Client: An aspartate sits in the middle of an acidic loop on my target, a SiaC family regulatory phosphoprotein domain-containing protein from Betaproteobacteria. What suits such a site?

The target sequence is: MQALHIPATKETPEVRLDPVNMSFHLSGESYPENAMAFYAPVRASLQSFLESPAVGSGVQAHFNLRYFNSASTKLIRALVGMLQQKAAEGIRIVAHWHHDPDDDMMAEFGADLKDEFDAIEFNLVASETV

The starting antibody Fv is: VH: QVQLVQSGAEVKKPGSSVKVSCKASGGDFFRYAYHWVRQAPGQGLEWIGRILLLQDTTNYNQKFKGRATITADKSTSTAYMELSSLRSEDTAVYYCARGRLPSSSYLAYWGQGTLVTVSS VL: QIQLTQSPSSLSASVGDRVTITCSASSSVSRMYWYQQKPGKAPKAWIYYTNILQSGVPSRFSGSGSGTDYTLTISSLQPEDFATYYCQQGRSGILTFGGGTKVEIK

Consultant: That is D102, and both antibody chains reach it. H: and L: mark the heavy and light chains, target residues have no prefix, and numbering is sequential along each chain. Every structure and outcome here comes from computation, with no affinity measured.

Client: The first step is H:R31E+H:L54T+H:S104N. What do those positions touch?

Consultant: H:R31 forms a salt bridge with E29, H:L54 rests against Y31 and Y67, and H:S104 hydrogen-bonds to the D102 backbone. Predicted binding is reduced. No reliable pose emerges; glutamate may repel E29, but the three effects cannot be separated.

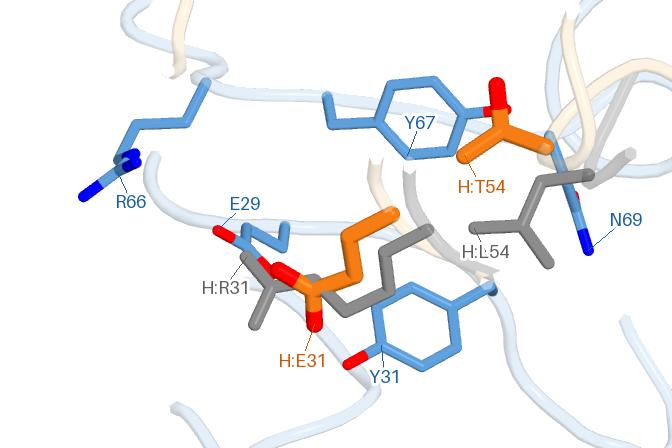
H:R31E and H:L54T overlaid on the earlier pose, with old side chains gray, new ones orange, and target residues including E29, Y31 and Y67 blue. Only one of the repeated predictions is pictured each time, with dashes for its possible hydrogen bonds; the discussion ignores those that don't recur across predictions.

Client: What about H:S103K+H:Y106F+L:R91Y?

Consultant: H:S103 bonds to D103 and touches M105, H:Y106 lies against D102, and L:R91 grazes D104 and E108. This combination reduces predicted binding. Its placement is uncertain, though lysine might crowd the serine's space.

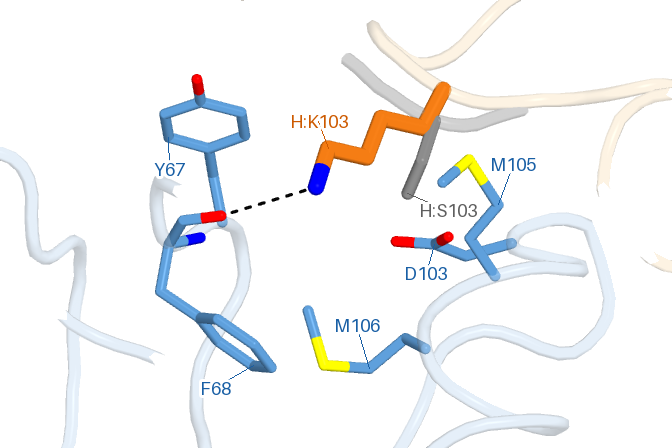
H:S103K with D103, M105 and M106.

Client: And L:G93R, where glycine only brushes M105 and E108?

Consultant: Predicted binding is reduced, with no dependable structure to explain it. Perhaps CDR-L3 needs glycine's small size or flexibility.

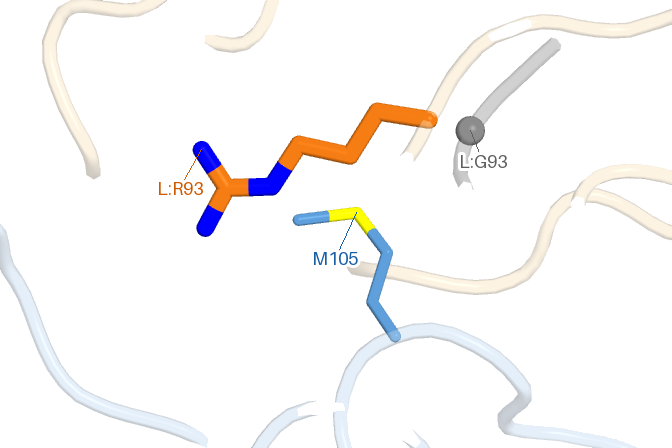
L:G93R with M105.

Client: Next is H:L101E+H:S104N+L:Y49L.

Consultant: H:L101 contacts D100, H:S104 the D102 backbone, and L:Y49 P101. Together the substitutions reduce predicted binding. The geometry is unresolved, but another carboxylate near the aspartates is one plausible cost.

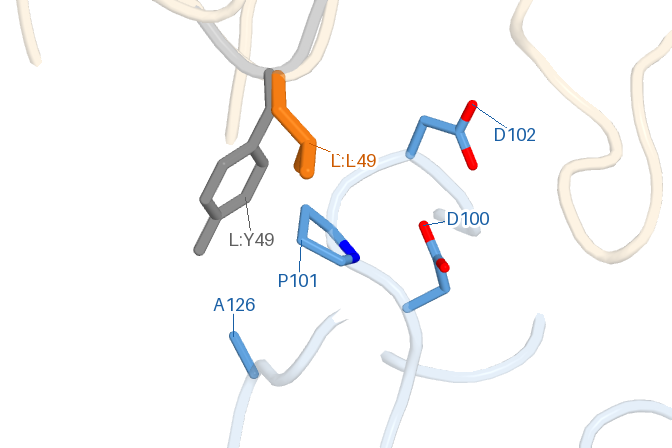
L:Y49L overlaid on the earlier pose, with D100, P101 and D102.

Client: How does H:S104K fare alone?

Consultant: It replaces the serine bonded to the D102 backbone, and predicted binding is greatly reduced. The new contacts are uncertain. I infer that this spot is too tight for lysine, however attractive its charge.

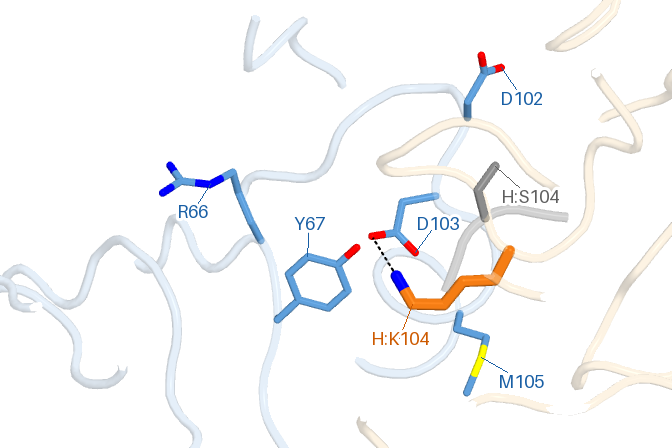
H:S104K with Y67, D102 and D103.

Client: What happens with H:Q55M in CDR-H2?

Consultant: Glutamine hydrogen-bonds to the F68 backbone and lies against Y67 and N69. Methionine reduces predicted binding, so the start remains the current lead. No clear pose results, but methionine's side chain cannot donate a hydrogen bond, which may matter here.

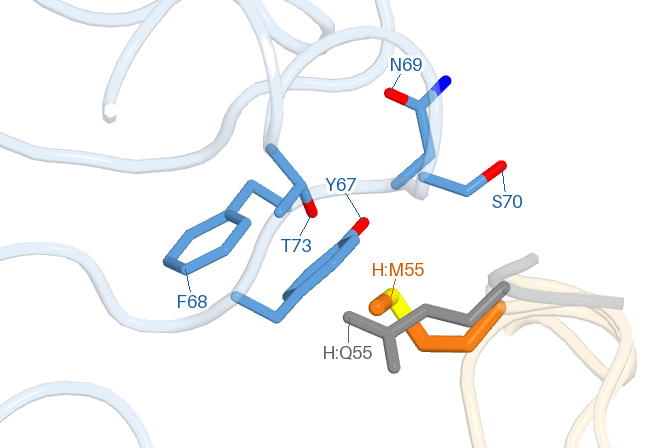
H:Q55M with Y67, F68 and N69.

Client: And H:L101R+H:S105Y in CDR-H3?

Consultant: Leucine touches D100, while serine hydrogen-bonds to D104. Predicted binding is improved, and this becomes the current lead. H:R101 takes over the D100 salt bridge from H:R100 and also contacts D102 and D103. H:Y105 spreads across D104, M105 and E108, bonding to E108 and, through its own backbone, to D104. Broader coverage probably helps, though this step credits neither substitution alone.

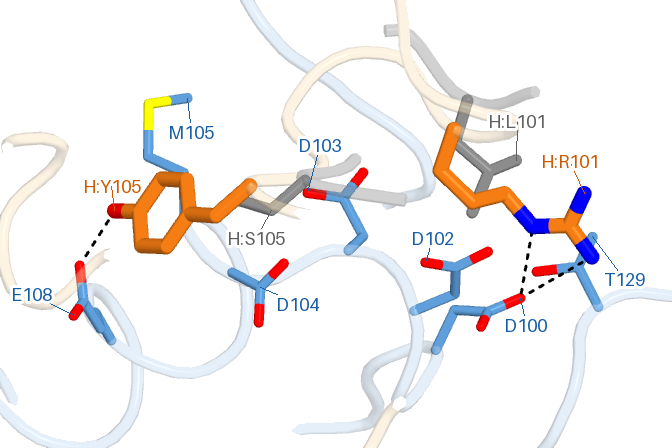
H:L101R+H:S105Y with D100, D102, D104, M105 and E108.

Client: What does L:I52K do on that background?

Consultant: The isoleucine has no consistent target contact. Lysine improves predicted binding and is carried forward. It makes no lasting contact either, so the structure offers little explanation, although L:R31 gains a bond to the P101 backbone. General attraction to the acidic surface is possible.

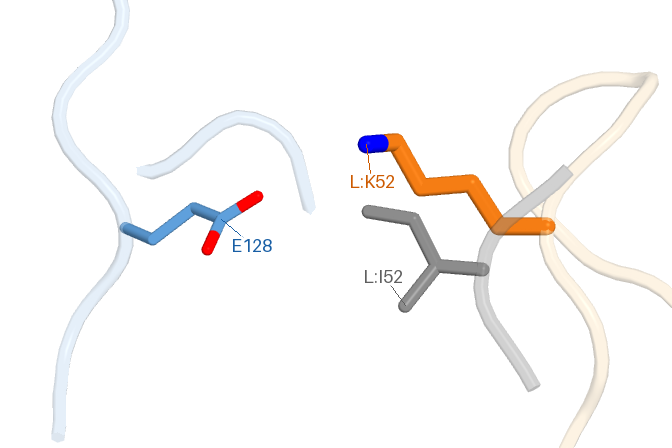
L:I52K with E128.

Client: Suppose H:Y105R replaces the ring lying over D104, M105 and E108.

Consultant: Predicted binding is reduced. Arginine forms a salt bridge with E108, but the backbone bond to D104 disappears, as does one between H:S103 and M105. Charge apparently cannot replace the ring's fit.

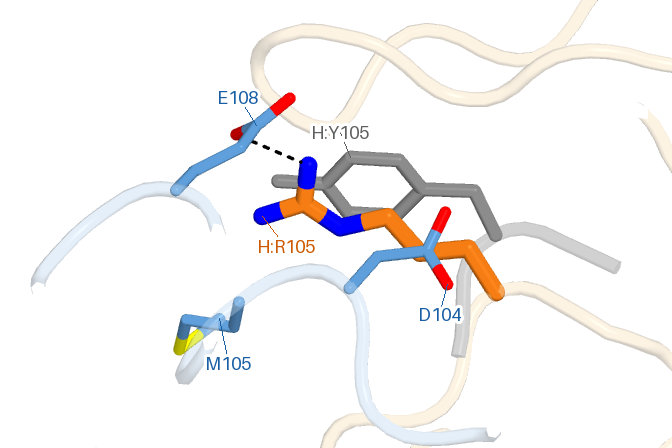
H:Y105R with D104, M105 and E108.

Client: And H:Y105G, removing that same side chain?

Consultant: That reduces predicted binding too, so tyrosine stays. Glycine scarcely reaches D102 and D104, and the backbone bond between H:S103 and M105 is again lost. Tyrosine may both cover the target and steady its own loop.

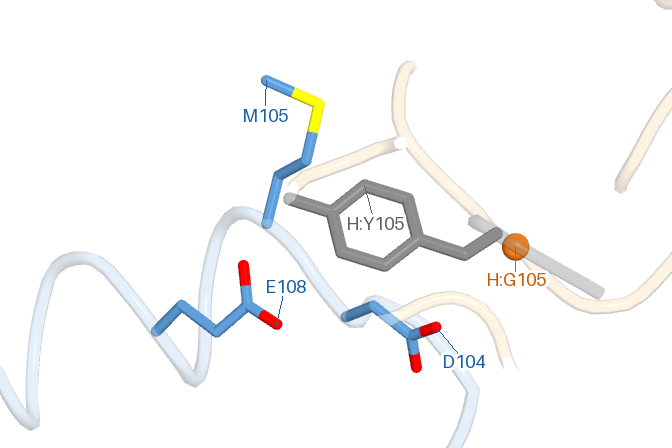
H:Y105G with D104, M105 and E108.

Client: How about H:R31K+L:Y49H+L:R91K?

Consultant: In the current lead, H:R31 pairs with E29 and touches Y67, L:Y49 rests on P101, and L:R91 skims E108. With predicted binding improved, all three are kept. H:K31 retains the salt bridge while bonding to and leaning on Y31. L:H49 adds a hydrogen bond to the P101 backbone and contact with D102, while L:K91 stays peripheral. Either set of new contacts could contribute, but no substitution is isolated here.

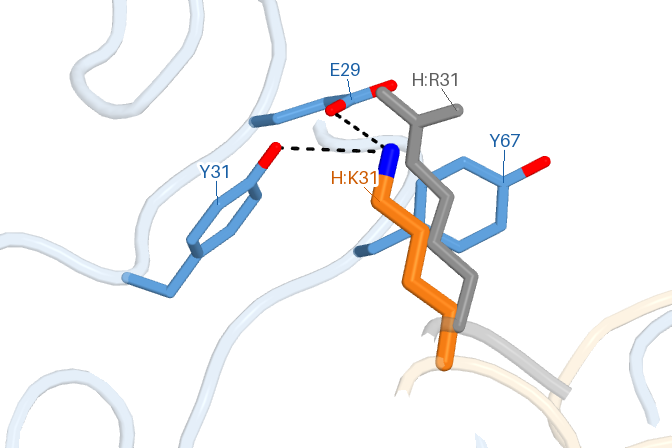
H:R31K with E29, Y31 and Y67.

Client: What does H:Q55M do in this setting?

Consultant: Glutamine now touches N69 and M105, still bonding to the F68 backbone. Predicted binding is essentially unchanged, and the current lead stands. Methionine gives up the bond but nestles against N69, S70 and M105. Since it was costly earlier, the surrounding interface may now compensate better.

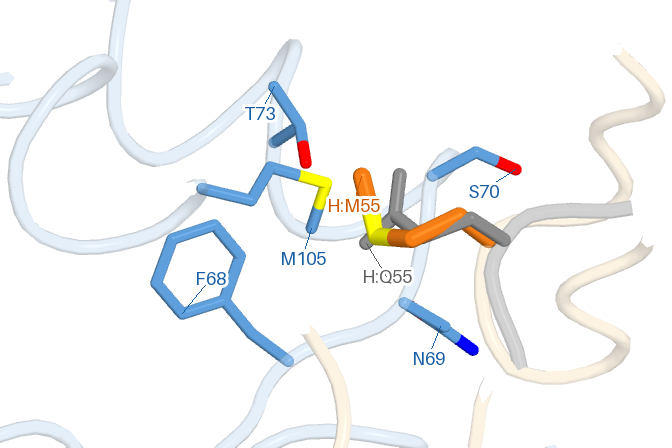
H:Q55M with F68, N69, S70 and M105.

Client: And H:R101T, at the arginine that pairs with D100 and contacts D102 and D103?

Consultant: It leaves predicted binding about unchanged and is not adopted. Threonine hydrogen-bonds to D103 and the D102 backbone, which plausibly offsets the missing salt bridge.

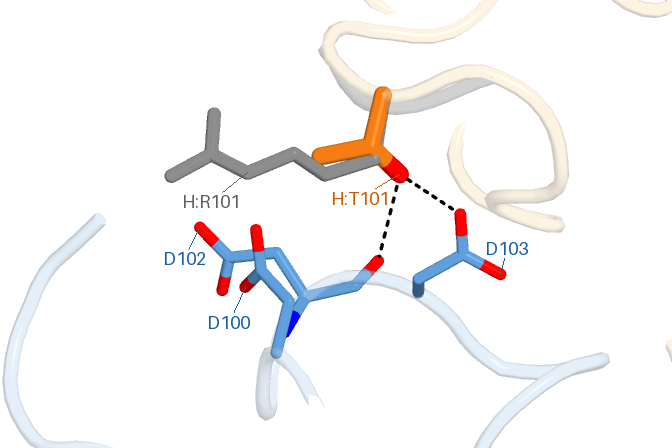
H:R101T with D100, D102 and D103.

Client: What about H:K31R+H:Q55M?

Consultant: Lysine engages E29 and Y31, and glutamine F68, N69 and M105. Predicted binding is roughly unchanged, so neither substitution is kept. Arginine preserves the bonds to E29 and Y31, while methionine touches N69, M105 and M106. Either basic residue seems adequate opposite E29.

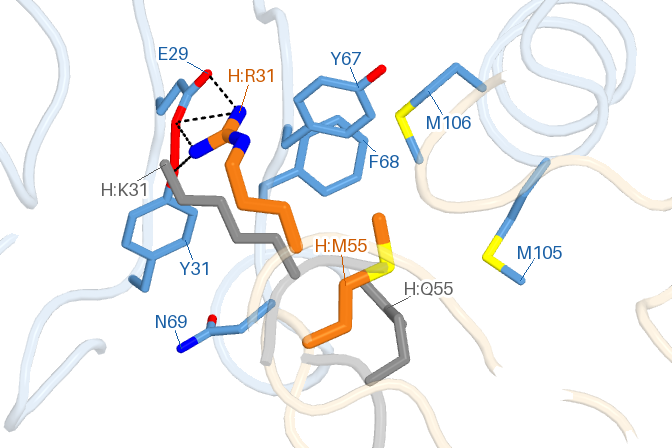
H:K31R+H:Q55M with E29, Y31, N69, M105 and M106.

Client: Which design ranks highest overall?

Consultant: The one carrying H:R31K+H:L101R+H:S105Y+L:Y49H+L:I52K+L:R91K. Its predicted binding is greatly improved over the start, with moderate confidence in the modelled interface.

Its sequence is: VH: QVQLVQSGAEVKKPGSSVKVSCKASGGDFFKYAYHWVRQAPGQGLEWIGRILLLQDTTNYNQKFKGRATITADKSTSTAYMELSSLRSEDTAVYYCARGRRPSSYYLAYWGQGTLVTVSS VL: QIQLTQSPSSLSASVGDRVTITCSASSSVSRMYWYQQKPGKAPKAWIYHTNKLQSGVPSRFSGSGSGTDYTLTISSLQPEDFATYYCQQGKSGILTFGGGTKVEIK

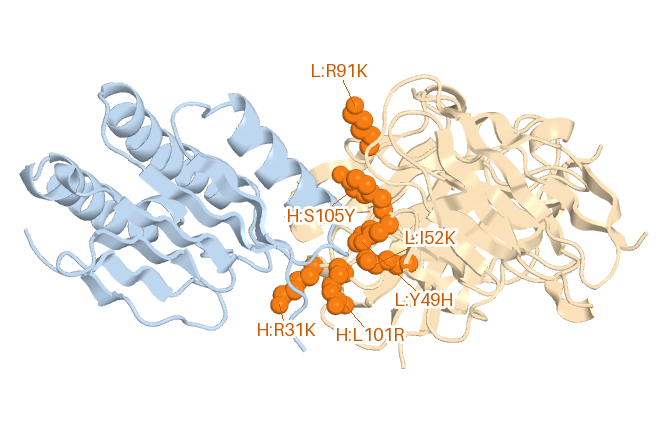
The whole final complex, with the target pale blue, the binder pale orange and side chains that differ from the start as orange spheres.

Client: So what does this target want from a binder?

Consultant: The predictions favor a closely fitted CDR-H3 along the acidic stretch: H:R100 pairing with D102, arginine or threonine at H:101, a small serine at H:104, and tyrosine at H:105 covering D104, M105 and E108. L:R31 and L:Y33 hold D104, L:H49 meets P101, and lysine is favored at L:52 despite lacking a steady partner.

On the neighbouring loops, they favor a basic residue at H:31 facing E29, with H:F30 and H:L54 providing hydrophobic contact with Y31. Glutamine is the safer choice at H:55, since tolerance of methionine depends on context.

They disfavor lysine at H:104, arginine at L:93, and arginine or glycine at H:105. Added acidic residues also look unhelpful, though they appear only in combinations. Positive charge seems to suit this target only where the side chain also fits.